A tyrosine on a helix of the target, an integrase catalytic domain-containing protein from Acinetobacter, lies among aromatic and small side chains of a 69-residue minibinder. All structures and effects on binding described here are computed, not measured.

Target sequence: MEYRCLMPSIGTRKLYWLIKGKLLQRGLKCGRDQLFKILKEHNLLIRPKRRYTKTTDSKHWMKKHPNLLKDYSAVQANEVFVSDITYVESAEGVHYLSLVTDAYTRQIKGYKLSNDMRAENVVQALHMAMQHVTDRATRMIHHSDRGSQYCSELYQSALRHYGVCPSMTDGGDCYQNALAERINGILKQEFLITRCQTMKELDHLIAESIMIYNCYRPHLSLNMNTPNQTYEQTKTELIA

Starting binder: DPDEEEIAFLLNIIEILLDAFSQFPFIRKRFRYFRDKLRRGGSSSDRREFLRYLANNPATIITAIEKSQ

A model of the two together, with the target as the first chain:
Amino acid sequence: MEYRCLMPSIGTRKLYWLIKGKLLQRGLKCGRDQLFKILKEHNLLIRPKRRYTKTTDSKHWMKKHPNLLKDYSAVQANEVFVSDITYVESAEGVHYLSLVTDAYTRQIKGYKLSNDMRAENVVQALHMAMQHVTDRATRMIHHSDRGSQYCSELYQSALRHYGVCPSMTDGGDCYQNALAERINGILKQEFLITRCQTMKELDHLIAESIMIYNCYRPHLSLNMNTPNQTYEQTKTELIA
Amino acid sequence: DPDEEEIAFLLNIIEILLDAFSQFPFIRKRFRYFRDKLRRGGSSSDRREFLRYLANNPATIITAIEKSQ
């Protein structure tokens, strides 16, 4: 029998401390370690491993673009967007979720839920993301894998319309789009955990989950700020 | 009764979450689902389902509670 760690995570410790404060404000009693004792009794101190699934075909005849992020990291909001496609499920079957994420703020800026992998879907996610760009860098970069959707003339024409430079992974190294894949994982593992009955219900859940993610989900890489807080700090720094 | 005490504790946490996520109807629907299950008997499986949510989402819940203050 492997003896599991009995110490709660730092996040779980802070959560219970806040819950205790709220219960005391309501005049309710609670034990010092009550949540942890309950979690231990139910064997819930172990997090499940997350899975990744490749959703795009990188072996196609369309023009591929060089990796512009090899030795470069975004230094401001609205400079580098990253995109990926992931699978999501409802009782109606498998669906596809296209995401566009700001590499600096970690904000999810655009999304599209669909029943197929047509290039129009990734274009719609891009259009949604670009609607919110108010102050943009002199050179804006869009980064993805070499999937046929992102290489398509439809998508490349949309990028040209916005004046955005395409950037792609080198074809064999999945770590080169790691931010996009991490965001897929966070959304699926932390927000999309309830099975919806229909695609329509799932679309509403995804929309709400993205709002909660942007507003409330802190990142260690953002000094425990949320994506929206990070964006607001960027605006404040520009004024100064 | 230990199970009844646990159910009461979890129901109080759910009310805190409902307040913290007041602007989000779909996550509130999920919290009401957990609440209804616990009120109808709160089997070990029902309690474990809600506890799993708490264990997997501490960072987001922390922020929601802090913003609700």

That tyrosine is target Y216. Each step changes one binder residue in the working design, the best version so far, and a change is kept only if it improves predicted binding.

Step 1 is F24M. Binder F24, in the loop after helix 1, rests against target E208, I212 and Y216. The model estimates that the change diminishes binding. The variant cannot be placed reliably, so its contacts are unknown, but a flexible methionine may be a poor substitute for a flat ring.

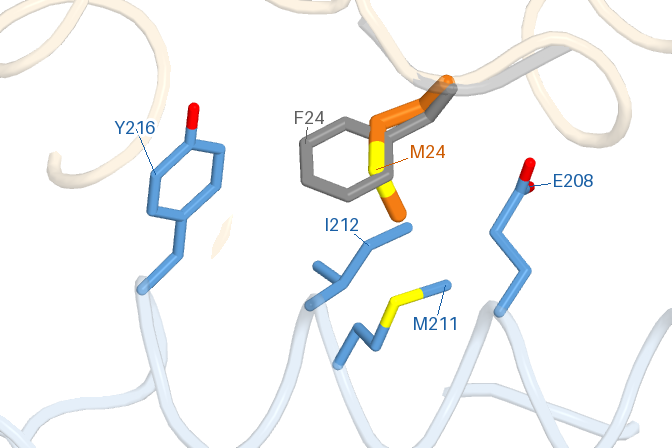
F24M overlaid on the earlier pose, with the old side chain gray, the new one orange, and target E208, M211, I212 and Y216 blue. Here and below, any dashes link polar atoms that lie close in one sampled model; the text follows the consensus of the predictions, so the two can differ.

Step 2, I62D, replaces a helix 4 isoleucine that touches target G11, K14, L15 and L18. The predicted effect on binding is strongly unfavorable. No dependable pose emerges; burying a charge against these leucines is probably costly.

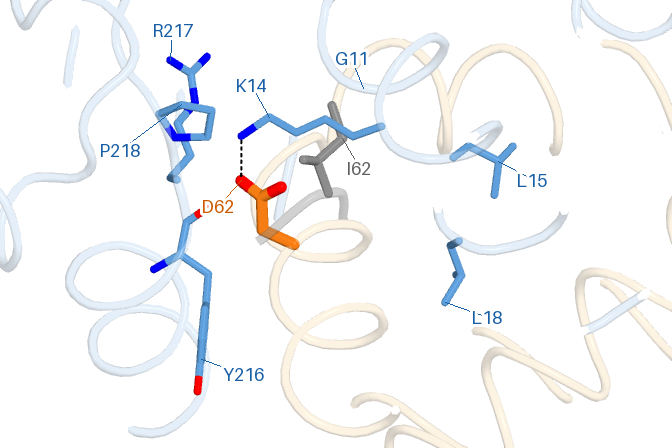
I62D with target G11, K14, L15 and L18.

Step 3 is N56E, in helix 3, where the asparagine grazes target R47 and E190. The computed result is rough parity with the working design. Glutamate forms no lasting contact, suggesting a peripheral position, and N56 stays.

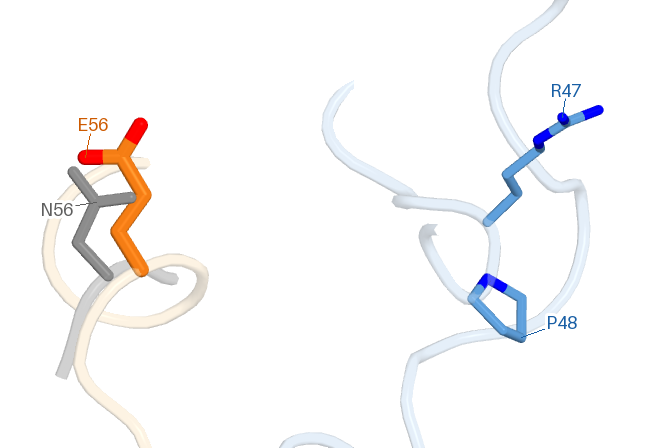
N56E with target R47 and P48.

Step 4, R30L, removes a helix 2 arginine that hydrogen-bonds to target T194. The variant is modelled as neither appreciably stronger nor weaker. Leucine only brushes T194, and binder R52 loses target L44, so these contacts appear dispensable.

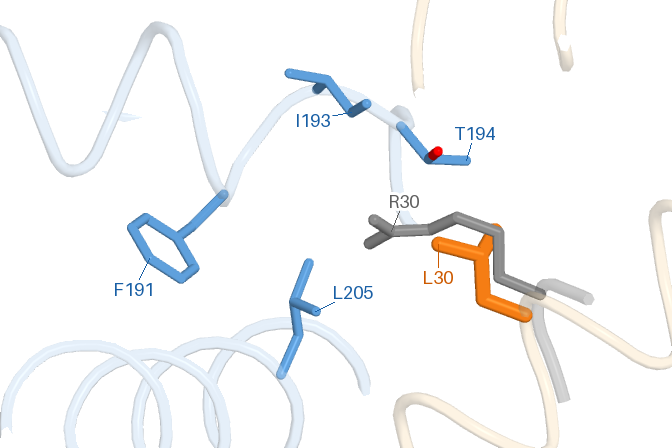
R30L with target F191, I193, T194 and L205.

Step 5, I62Q, returns to the isoleucine lying against target G11, K14, L15 and L18. Think of it as a large downgrade to predicted binding. Again the pose is uncertain. Since neutral glutamine suffers as aspartate does, lost hydrophobic packing is a likelier explanation than charge alone.

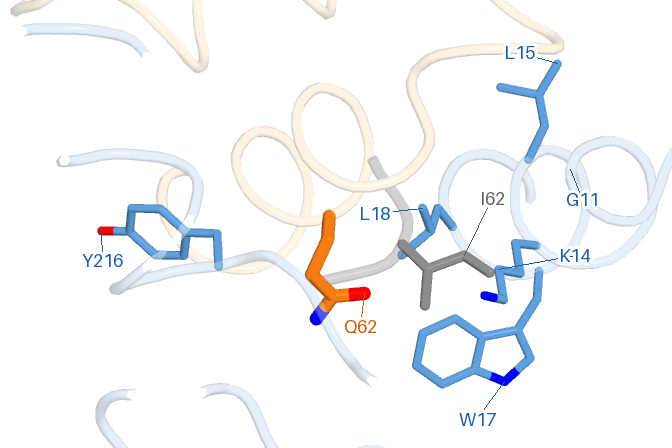
I62Q with target G11, K14, L15 and L18.

Step 6 is S44R, at a helix 3 serine that scarcely reaches target H42. The model estimates that it boosts binding. Arginine lies against H42 and hydrogen-bonds to the backbone of target E41, its length apparently spanning a gap that serine cannot. R44 joins the working design.

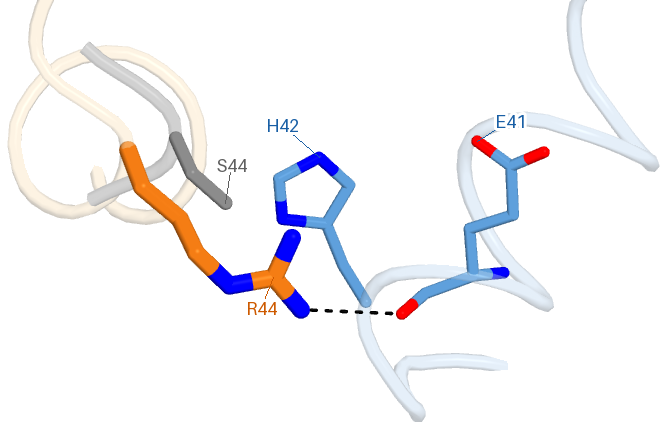
S44R with target E41 and H42.

Step 7, I65W, enlarges a helix 4 residue touching target L18 and K22. Its computed effect is strongly unfavorable. Tryptophan keeps both neighbors and adds target I19, but contacts elsewhere rearrange, and the salt bridge from binder D19 to target R26 is among those lost. The bulky ring probably disturbs how the helices sit.

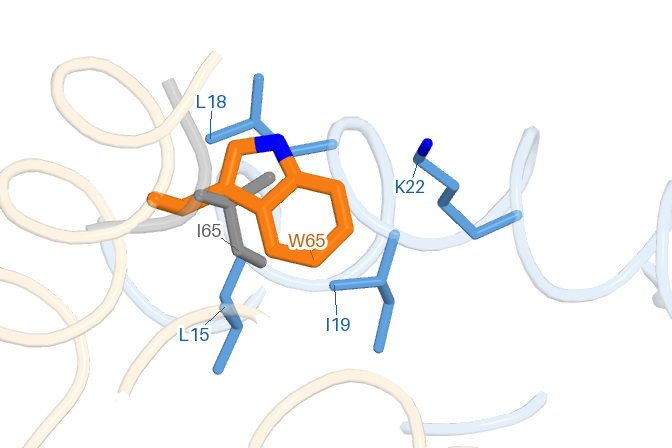
I65W with target L15, L18, I19 and K22.

Step 8 is A55V, where a helix 3 alanine lightly touches target L39 and L44. The predicted result is a gain over the working design. Valine settles against L39, its extra methyl groups likely filling spare hydrophobic space. Among other adjustments, binder F26 reaches target L205. V55 is carried forward.

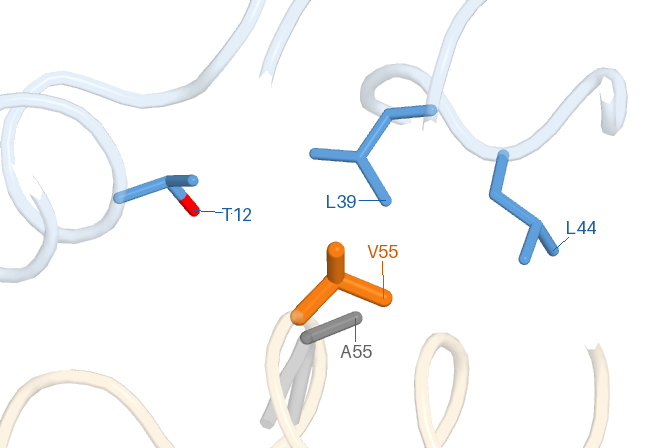
A55V with target T12, L39 and L44.

Step 9, E5T, alters a helix 1 glutamate with no persistent target contact. The variant is predicted to be the weaker binder. Threonine merely skims target Q34, and the contacts do not explain the loss.

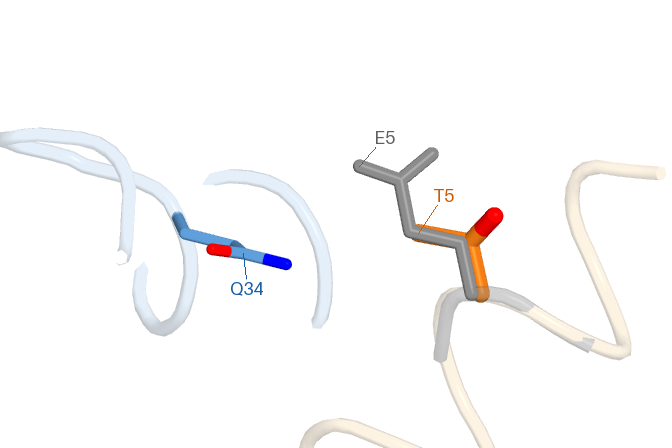
E5T with target Q34.

Step 10 is F24L, at the loop phenylalanine now touching target E208, M211, I212 and Y216. Consider it a downgrade to modelled binding. Leucine holds only M211 and I212, and binder F21 also loses Y216. A smaller aliphatic group seems unable to cover the same surface.

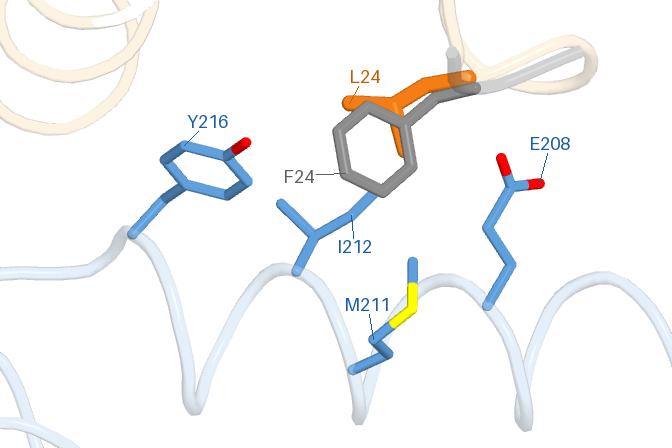
F24L with target E208, M211, I212 and Y216.

Step 11, F9Y, adds a hydroxyl to a helix 1 ring surrounded by target Y16, C30, Q34, L35 and I38. The model estimates that binding declines. Tyrosine trades Y16 and C30 for target L23, perhaps because the ring must move to accommodate a polar tip in largely nonpolar surroundings.

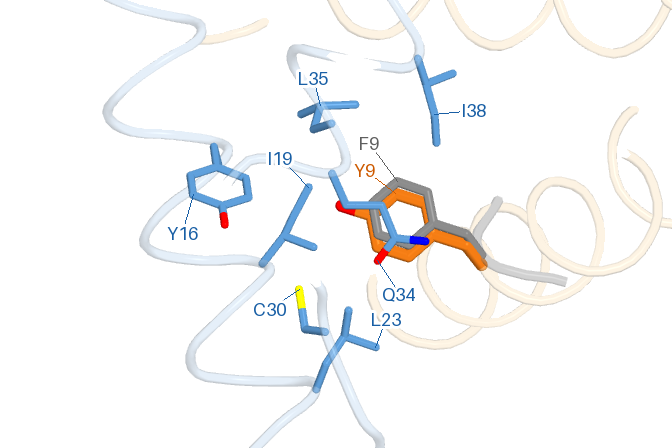
F9Y with target Y16, L23, C30, Q34, L35 and I38.

Step 12 is A64W, at a helix 4 alanine set against target Y216. The predicted effect is highly unfavorable. Tryptophan still touches Y216, but binder F21 loses that contact and binder F26 loses target L205. There is probably too little room for so large a ring.

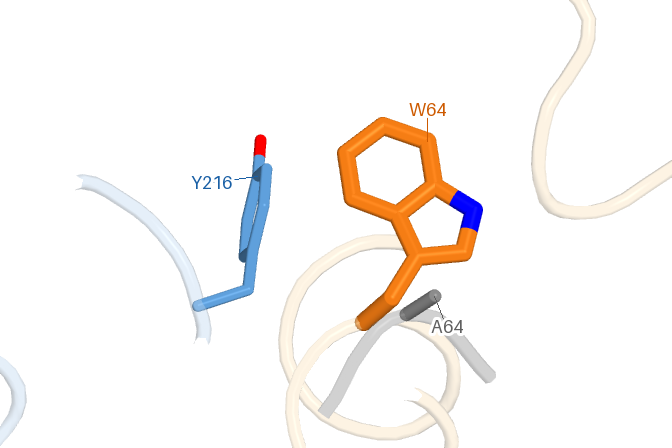
A64W with target Y216.

Step 13, R52N, shortens a helix 3 residue resting on target L44. Computed binding is about level with the working design. Asparagine keeps the contact, which seems to need neither arginine's length nor its charge. R52 stays.

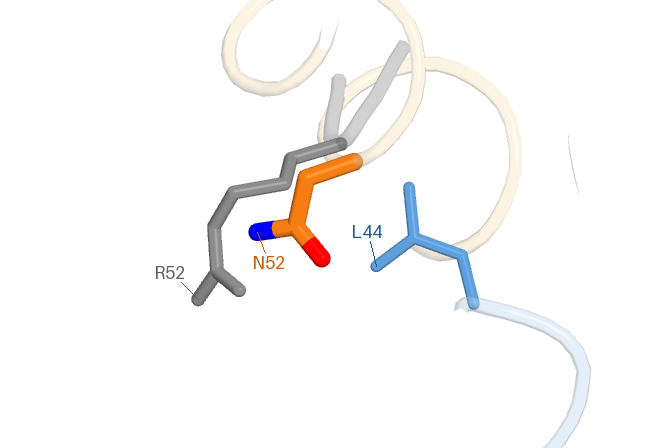
R52N with target L44.

Step 14, F24I, revisits the ring spanning target E208, M211, I212 and Y216. This variant is expected to bind more weakly. Isoleucine retains only Y216, and although some contacts form elsewhere, binder F26 leaves target H204 and L205. With methionine, leucine and isoleucine all falling short, the ring's shape appears to matter beyond its hydrophobicity.

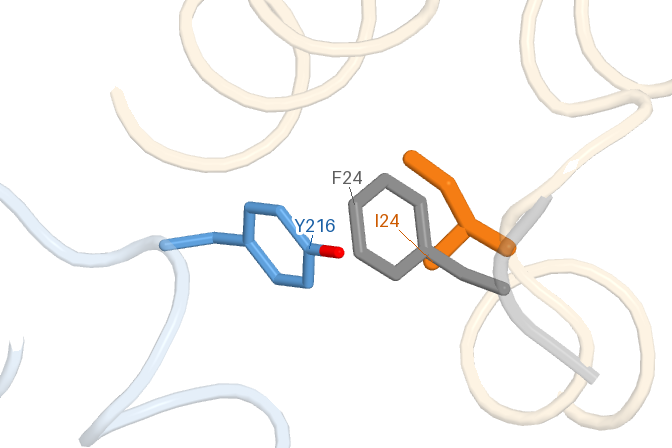
F24I with target Y216, the old binder overlaid on the new pose.

Step 15 is E66W. This helix 4 glutamate forms a salt bridge with target K14 and touches target L18. The change amounts to a predicted downgrade. Tryptophan keeps L18 but cannot pair with the lysine's charge, which likely accounts for the loss.

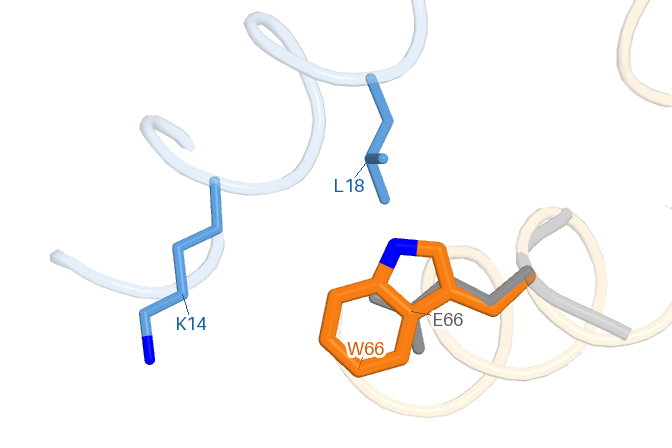
E66W with target K14 and L18.

Step 16, I13W, replaces a helix 1 isoleucine that meets target I19. The model estimates that it sharply diminishes binding. No trustworthy pose results, possibly because the indole cannot fit between the helices.

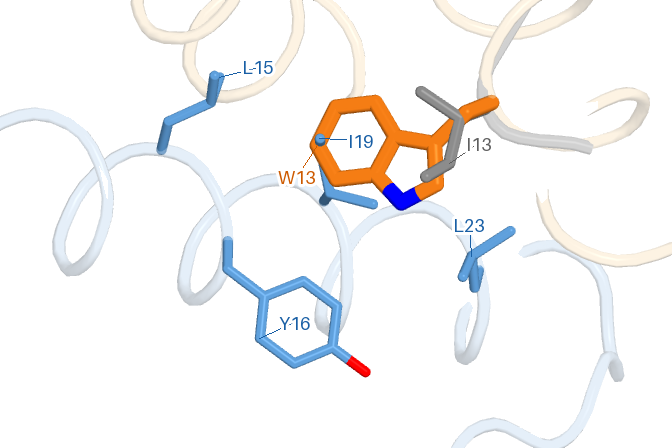
I13W overlaid on the earlier pose, with target L15, Y16, I19 and L23.

Step 17 is I27A, in helix 2. The isoleucine touches target I212 and makes a backbone hydrogen bond to target E208. The predicted effect is strongly favorable. Alanine keeps the hydrogen bond and gives up I212, and the binder shifts. Its F21 now reaches I212 and its P58 meets target E190 and R217, while its F9 leaves target Y16 and C30. Removing bulk plausibly permits a better overall fit. A27 is kept.

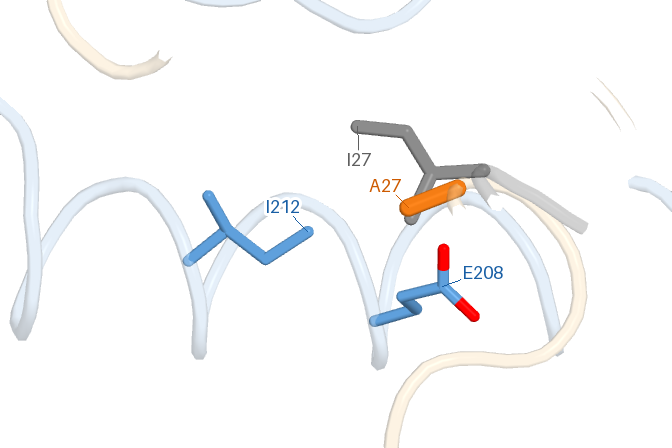
I27A with target E208 and I212, the old binder overlaid on the new pose.

Step 18, F26A, trims the neighboring helix 2 residue, which lies across target E201, H204, L205 and E208 and also makes a backbone hydrogen bond to E208. The computed result is a large loss relative to the working design. Only the hydrogen bond survives at this position, suggesting that the ring's packing is a major anchor.

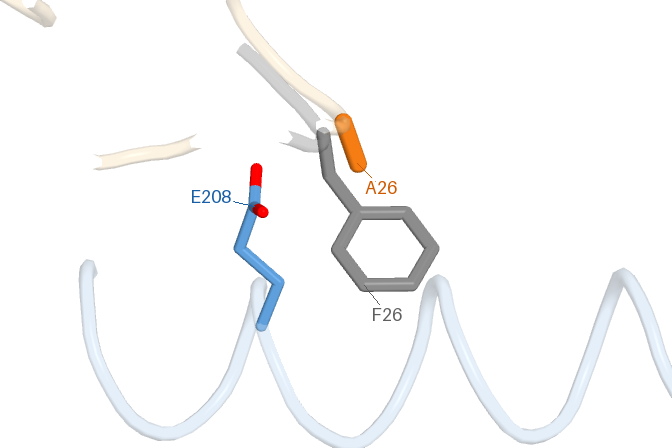
F26A with target E208, the old binder overlaid on the new pose.

The best design combines I27A, S44R and A55V. It has a confidently modelled interface and is predicted to bind far better than the starting binder.

Final binder: DPDEEEIAFLLNIIEILLDAFSQFPFARKRFRYFRDKLRRGGSRSDRREFLRYLVNNPATIITAIEKSQ

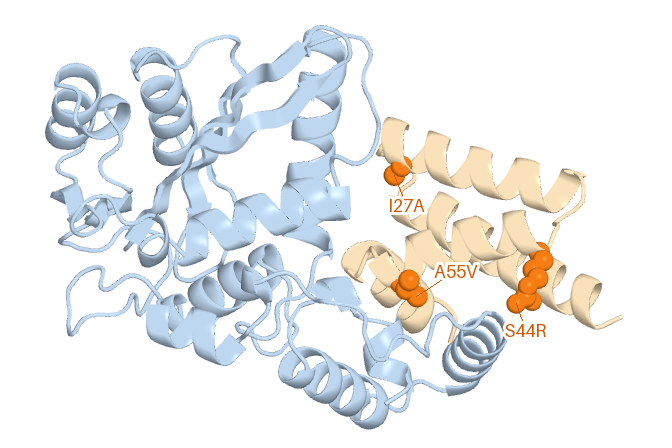
The final complex, with the target pale blue, the binder pale orange, and the side chains changed by I27A, S44R and A55V as orange spheres.

Against this target, the predictions favor phenylalanines at binder positions 24 and 26, covering the target surface from E201 to Y216, with a small alanine beside them at 27. At binder position 9, phenylalanine is preferred to tyrosine against target L35 and I38. In helix 3, valine at 55 suits target L39, and arginine at 44 reaches target E41 and H42. Binder positions 30, 52 and 56 tolerate the substitutions tried, without benefit.

The predictions also favor isoleucine at binder positions 13, 62 and 65, alanine at 64 and a salt-bridging glutamate at 66. These preferences come from before the pose shifts, and in the final model binder I62 meets target I19 and P218, while binder E66 pairs with target R26. The changes to avoid, by the same predictions, are polar residues at 62, threonine at 5, loss of the rings at 24 and 26, and tryptophan at 13, 64, 65 or 66.